# Interface mutations in a nanobody against a YdhG-like domain-containing protein

The target is a YdhG-like domain-containing protein, and the sequence used here may be a single domain of it. The site spans helices, strands and loops, with several aromatic side chains among polar and charged ones. All structures and effects on binding described here are computed predictions, not laboratory measurements.

Target sequence: MQSKATTPDQYINELPEERKEAVSKIRETILNNIPTGFTETMSYGMLGYVVPHTLYADGYHCDPKLPLPFMNVASQKNFIALYHSGIYADPDLLNWFTTEYPKHCKRKLDMGKSCIRFKKLDDIPYELIGELATKMTVQQWIDLYEKNTKK

Starting nanobody (VHH) sequence: EVQLLESGGGEVQPGGSLRLSCAASGFTVEENDMSWYRQAPGKQREWVSTILDSGGTFYAESVKGRFTISRDNAKNTLYLQMSSLRAEDTAVYYCARSNGGFFLMFDARAVDVWGQGTLVTVKP

Structure prediction before any mutation:
């Protein structure tokens, strides 16, 4: 279910107590590592990391009033979901991430069609998440996004 | 052999309700991003609603508050509950599986499996 929180701090404060520490640590890891230009906001009822309209005026092609999405984090009933659009748009980045993942975690990568799922709070690869967050600049994401969505 | 089979379409008066079903085979609905699209005569196929493998649900503005997407994982079936139907909701409704990540979840280009469609007609 989508959160009705209007700020990232509110989102975290409203989480179940057992989820607050892990989601906060993922949030801080992303904030410390994501390239300049991405903006943290609430997006689709989740923590969002977006390209603001000031840097990409067209916005999101499916709803131009919304900024271009890049990453999201959500606490779901049974797992924490990490969304990274670059992994799903760039096969080389996906291959790098899947190759690195078992070096950081006891359990196998649990990757859906749109998100990475962390089912065990003691097996979240914070260092790898931080490295992933560095992998694509605002301009690189815009270029890749347009390649996948424009003629 | 991956298949999606829609059912539950039909004729309804304005303000009425219908529930569409989409039976999936060859893959697990719960593990995938699943969507409904619709195509009115002479128009482009348009996105209606998505449920992500995470359980997150999303709706086109034109149907928000009137339509509800859900799934029954034991039956491997996707649903669209439609209420407060209007003449402009008349279309063939398609069940779809998406494979393109979050930034394409509303975009038909990410669909890798389409159903055959079920017709919904809202009488004027």

Numbering is sequential along each chain and follows no antibody scheme. The starting binder meets the target through all three of its variable loops, CDR1, CDR2 and CDR3. Each design is made from and compared with the baseline, the best design up to that point.

## N32W

Binder Asn32, in CDR1, rests against target Lys113. With tryptophan in its place, the design ranks about the same, and the baseline is unchanged. Trp32 touches that same lysine, so the larger ring appears to find nothing new to cover.

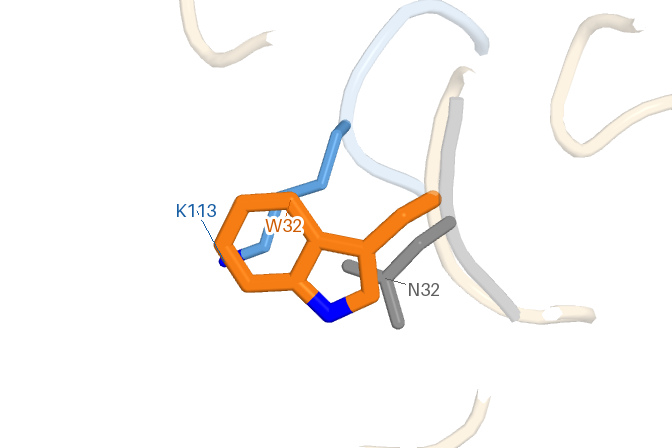
N32W beside target Lys113, with the old side chain in gray, the new one in orange and target residues in blue. Throughout, dashed lines are the polar contacts of just the one model drawn; the discussion ignores those that don't recur across predictions.

## D107F

In CDR3, binder Asp107 forms a hydrogen bond with target His61. Replacing it with phenylalanine gives a far poorer predicted binder, and the aspartate stays. The complex cannot be modelled reliably, so the new contacts are unknown. Exchanging a small charged acceptor for a bulky nonpolar ring is a plausible cause.

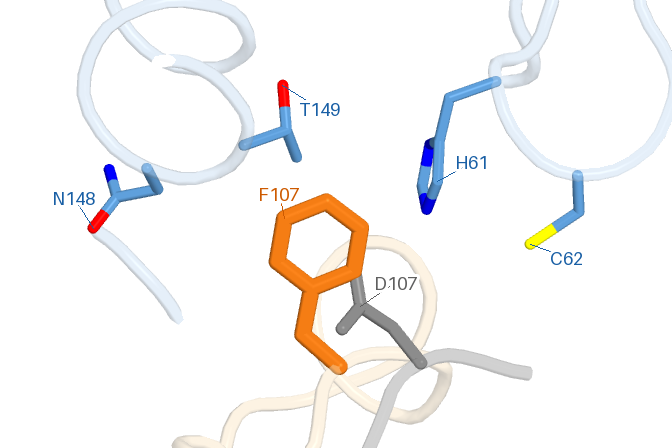
D107F with target His61, Cys62, Asn148 and Thr149.

## D53M

Binder Asp53, in CDR2, makes a salt bridge with target Arg117 and a hydrogen bond to the backbone of Lys113. Methionine leaves predicted affinity essentially unchanged and is not carried forward.

The binder shifts, placing Met53 against target Gln76, Phe79 and Cys115. Binder Asp33, Leu52 and Ser54 lose contacts, while binder Glu31 reaches target Phe79 and Arg117 and pairs with Lys119. The new arrangement probably offsets what is lost.

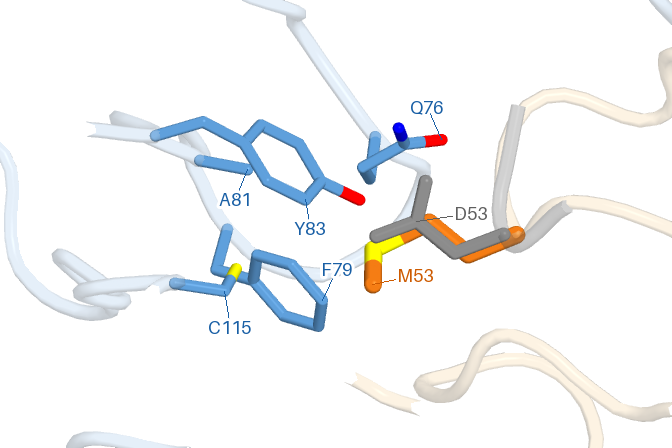
D53M near target Gln76, Phe79 and Cys115, with the old binder laid onto the new pose.

## S98N and F102S

Both mutations lie in CDR3. Binder Ser98 has no stable contact with the target, whereas Phe102 sits among target Tyr44, Met46, Pro69 and Tyr83. The design ranks worse and is set aside.

Asn98 also finds no lasting partner, and Ser102 touches target Tyr88 and Ser114 instead of the hydrophobic patch. Binder Asp53 loses its bond to target Lys113, and binder Phe103 its contact with Tyr145. Removal of the ring is the likelier cause, although neither mutation is tested alone.

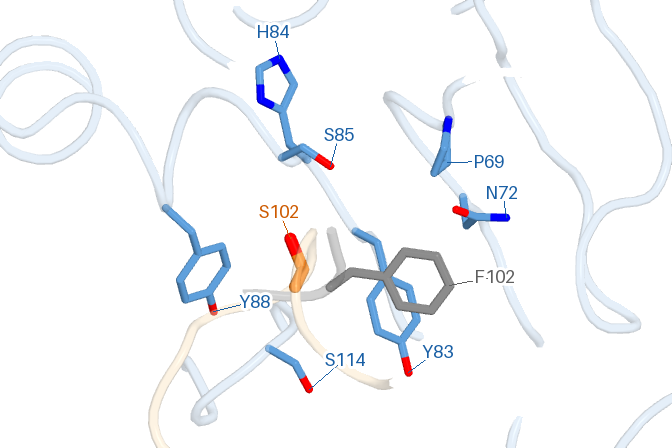
F102S with target Pro69, Tyr83, Tyr88 and Ser114.

## G56M

Binder Gly56, in CDR2, has no side chain and no persistent contact with the target. With methionine here, predicted affinity increases greatly, and this design becomes the baseline.

Met56 lies against target Met1, Gln2, Met46 and Gln76, and the backbone of binder Ser54 gains a hydrogen bond to Gln76. The side chain may fill vacant space, and replacing a flexible glycine may also steady the loop.

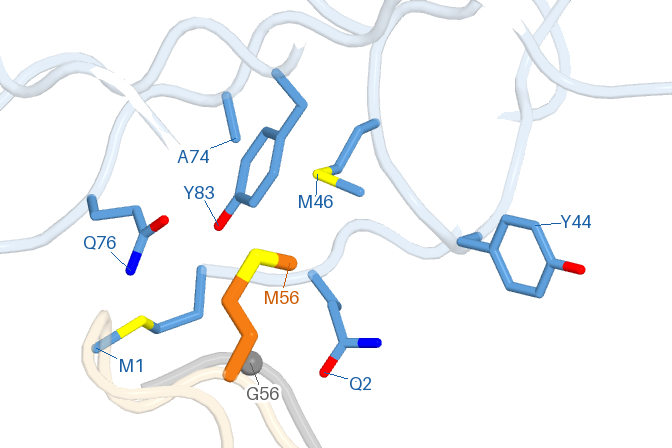
G56M with target Met1, Gln2, Met46 and Gln76.

## M56T

Threonine, short and branched, replaces the binder methionine that spans target Met1, Gln2, Met46 and Gln76. The two designs are about equal by the score, and Met56 is retained.

Thr56 reaches only Gln2. Nearby contacts rearrange, with losses at binder Leu52 and Asp53 and gains at Ser54, Phe58 and Gly101. Methionine's full reach therefore seems dispensable, and having a side chain at all may matter more.

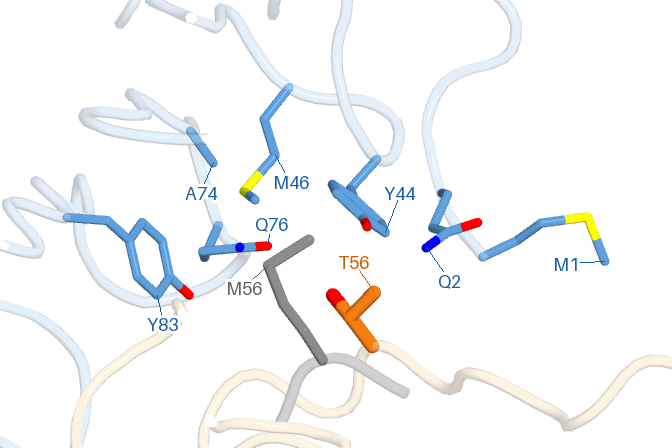
M56T with target Met1, Gln2, Met46 and Gln76.

## F106L

The ring of binder Phe106, in CDR3, contacts target Tyr44, Tyr60 and Cys62. The leucine variant is a poorer predicted binder and is dropped. Leu106 still meets Tyr60 and Cys62 but not Tyr44, so it probably gives up aromatic packing without supplying anything in return.

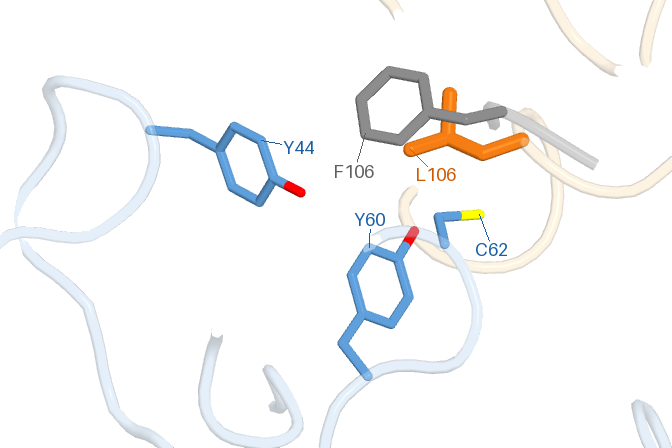
F106L with target Tyr44, Tyr60 and Cys62.

## S54L

In CDR2, binder Ser54 hydrogen-bonds to target Tyr83, touches Phe79 and bonds to Gln76 through its backbone. Predicted affinity decreases sharply with leucine, so the serine remains.

Leu54 keeps only the Phe79 contact. Binder Asp53 also parts from target Gly112 and Lys113, although binder Gly101 gains a backbone bond to that lysine. Leucine has no hydroxyl, and its bulk likely disturbs the surrounding polar network.

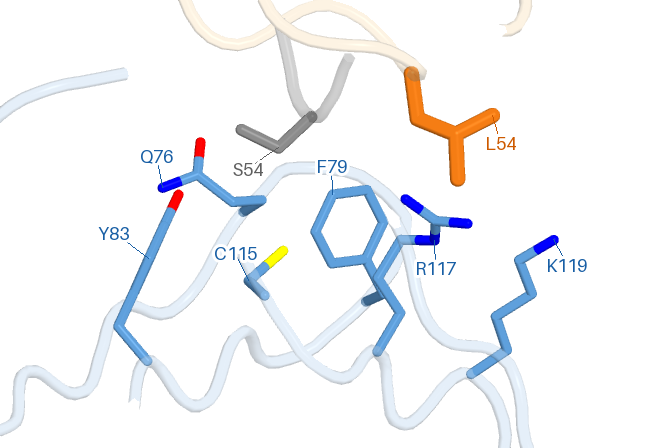
S54L with target Gln76, Phe79 and Tyr83.

## R109K

Binder Arg109, in CDR3, lies along target Thr149 and donates a hydrogen bond to its backbone. A lysine here ranks about level with the baseline, which keeps its arginine. Lys109 preserves the bond without the packing, suggesting that either long, positively charged donor serves.

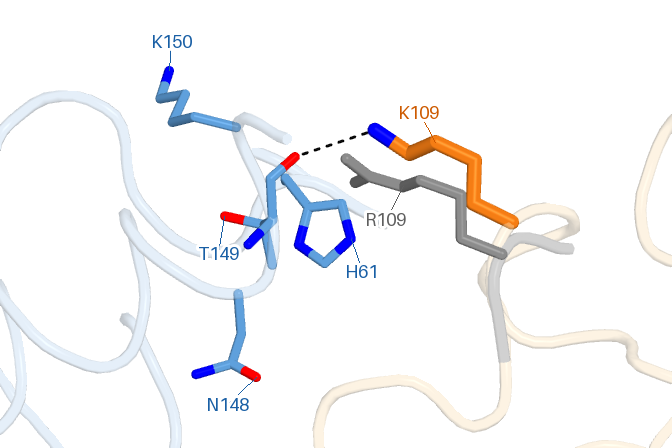
R109K with target Asn148, Thr149 and Lys150.

## D53W

In the baseline, binder Asp53 touches target Gly112, bonds to the Lys113 backbone and pairs with Arg117. The tryptophan design is far inferior by the score and is not kept.

Trp53 spreads over target Asp110, Met111, Gly112, Cys115 and Arg117, but makes neither polar interaction. Methionine also gives these up, yet comes with a shifted pose and a new salt bridge elsewhere. Tryptophan appears to bring no such compensation.

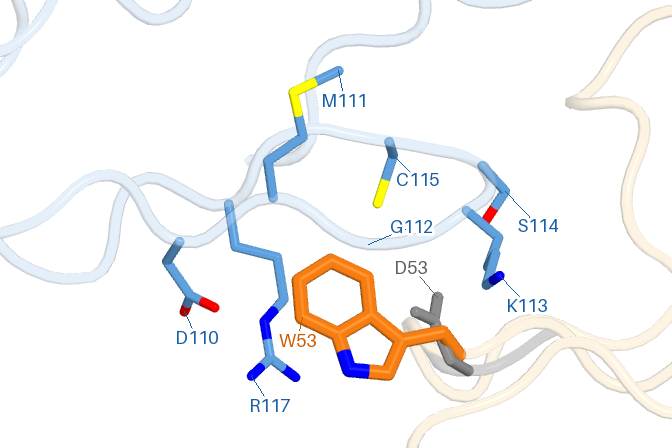
D53W with target Asp110, Met111, Gly112, Cys115 and Arg117.

## D107T

This mutation puts a small, uncharged polar residue in place of binder Asp107, the hydrogen-bond partner of target His61. The design ranks far worse, and the baseline stands.

Thr107 touches His61 without bonding to it. Binder Asp53 and Ser54 also lose hydrogen bonds, while Asn99 and Gly101 gain contact with target Lys113. Since threonine and phenylalanine both fare badly, the missing carboxylate is a likelier explanation than size.

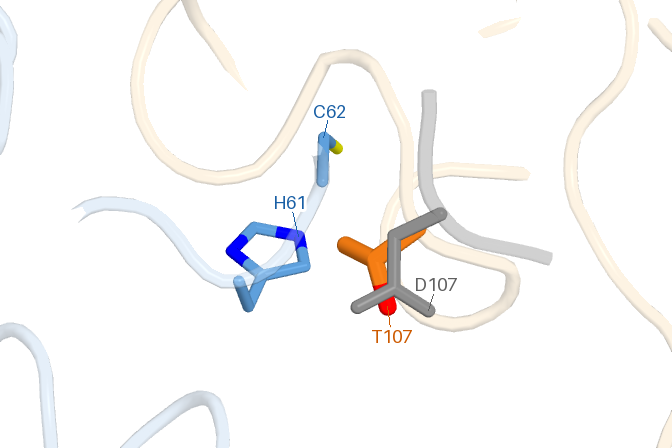
D107T with target His61 and Cys62.

## F58M and F103V

Binder Phe58, in CDR2, leans on target Tyr44. Binder Phe103, in CDR3, nestles among the target's helical residues Ser85, Ala89, Trp141, Tyr145 and Asn148, with its backbone bonded to Tyr60. Mutating them to methionine and valine, respectively, decreases predicted affinity, and neither change is kept.

Met58 still touches Tyr44. Val103 keeps the backbone bond and lies against Tyr60, but no longer reaches Ala89 or Asn148, and some CDR2 contacts are lost too. Poorer filling of the helical pocket may be responsible, though the two effects cannot be separated.

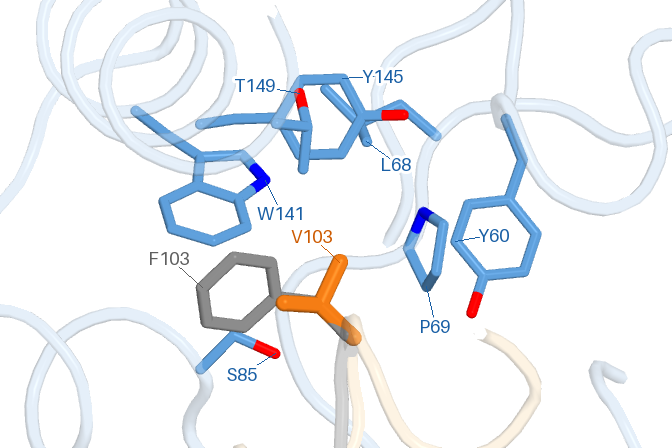
F103V with target Tyr60, Ser85, Trp141 and Tyr145.

## F106R

Arginine introduces a positive charge where binder Phe106 meets target Tyr44, Tyr60 and Cys62. The result is a better predicted binder and becomes the baseline, now carrying G56M and F106R.

Arg106 stays against Cys62 and forms a salt bridge with target Asp63, while binder Met105 takes over the Tyr44 contact. These gains, absent with leucine, may outweigh the loss of the ring.

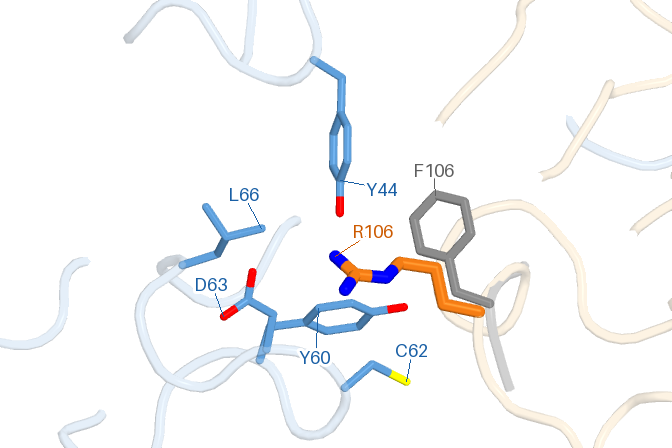
F106R with target Tyr44, Tyr60, Cys62 and Asp63.

## D33Y

Binder Asp33, in CDR1, is hydrogen-bonded to target Ser114. With tyrosine here the design is inferior by the score and is discarded.

Tyr33 covers target Lys113 and Ser114 and bonds to the Lys113 backbone. Binder Asp53 gains bonds to Ser114, while binder Phe102 loses touch with target Asn72. These contacts do not readily explain the decline.

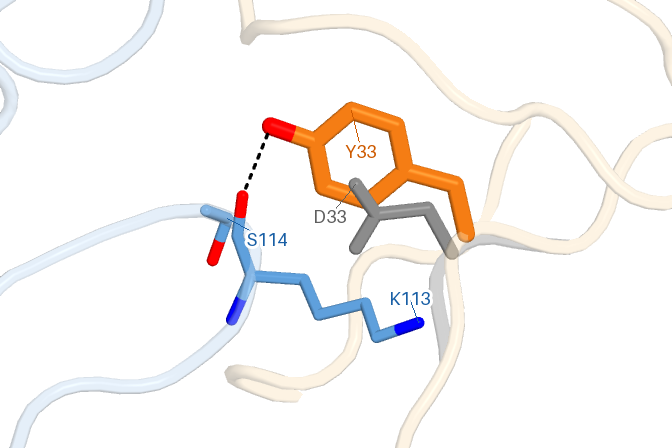
D33Y with target Lys113 and Ser114.

## D107S and R109S

Serines replace binder Asp107 and Arg109, which link CDR3 to target His61 and Thr149, respectively. Predicted affinity decreases steeply, and both original residues stay.

Ser107 touches His61 with no hydrogen bond, Ser109 has no consistent partner, and binder Met56 loses target Met1. The result fits the other mutations of Asp107, but a contribution from R109S cannot be excluded.

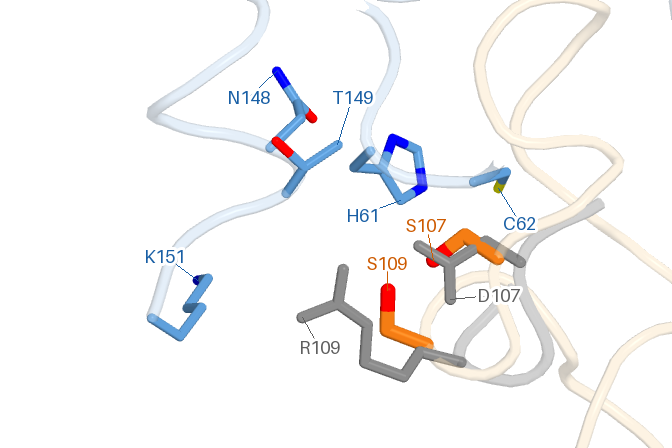
D107S and R109S with target His61, Cys62, Asn148 and Thr149.

## D33I and R106G

Isoleucine replaces binder Asp33, which bonds to target Ser114, and glycine replaces binder Arg106, which touches target Cys62 and pairs with Asp63. The design ranks better and becomes the baseline.

Ile33 lies against target Lys113 and Ser114, while Gly106 only grazes His61 and Cys62. The binder's framework residue Trp47 now reaches Cys62, and binder Asp53 gains hydrogen bonds to Ser114. Binder Phe102 loses target Met46 and Asn72, and binder Asp107 loses its bond to His61, so that bond alone may not explain the earlier preference for aspartate. Isoleucine may add useful nonpolar contact and glycine may make room for Trp47, but neither mutation can be credited separately.

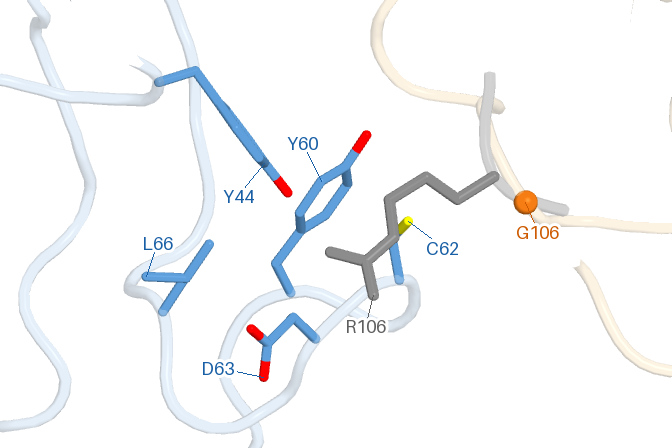
R106G with target Tyr44, Tyr60, Cys62 and Asp63.

## D33I, G56M and F106G together

The best design overall differs from the start by D33I, G56M and F106G, the last reached by way of arginine. It is a far better predicted binder than the starting nanobody, and its interface is modelled with confidence.

Final sequence: EVQLLESGGGEVQPGGSLRLSCAASGFTVEENIMSWYRQAPGKQREWVSTILDSGMTFYAESVKGRFTISRDNAKNTLYLQMSSLRAEDTAVYYCARSNGGFFLMGDARAVDVWGQGTLVTVKP

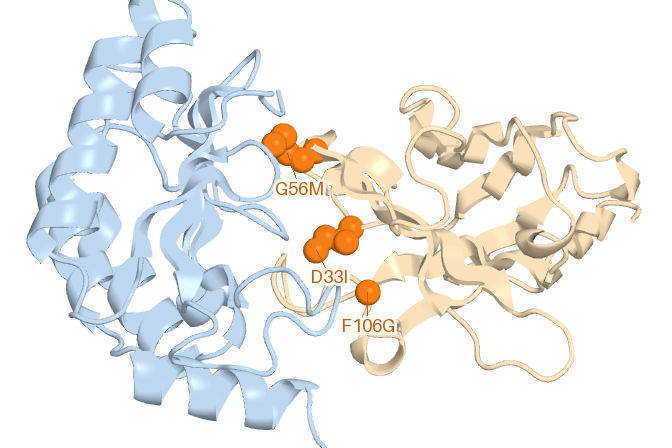
The whole final complex, with the target in pale blue, the binder in pale orange and the side chains that differ from the start as orange spheres.

## What the predictions favor against this target

CDR2 and CDR3 carry most of the modelled interface. In CDR2, the predictions favor a side chain at binder position 56, facing the target's N-terminus, where methionine and threonine do about equally well. They also favor a small polar residue at 54 for target Tyr83. Aspartate at 53 suits target Arg117 and the loop around Lys113, although methionine is tolerated in a shifted pose.

In CDR3, they favor aromatic rings at binder position 102, against target Tyr44 and Tyr83, and at 103, against Trp141 and Tyr145, though both inferences rest on paired mutations. Aspartate is strongly preferred at 107, and either arginine or lysine at 109 can bond to the backbone of target Thr149. Position 106 is more adaptable: arginine ranks above phenylalanine, and glycine ranks higher still when accompanied by isoleucine at 33 in CDR1.

The predictions argue against tyrosine at binder position 33, tryptophan at 53, leucine at 54 or 106, glycine at 56, and every tested replacement of Asp107. At the polar parts of this site, a larger side chain that touches more of the target does not reliably raise predicted affinity.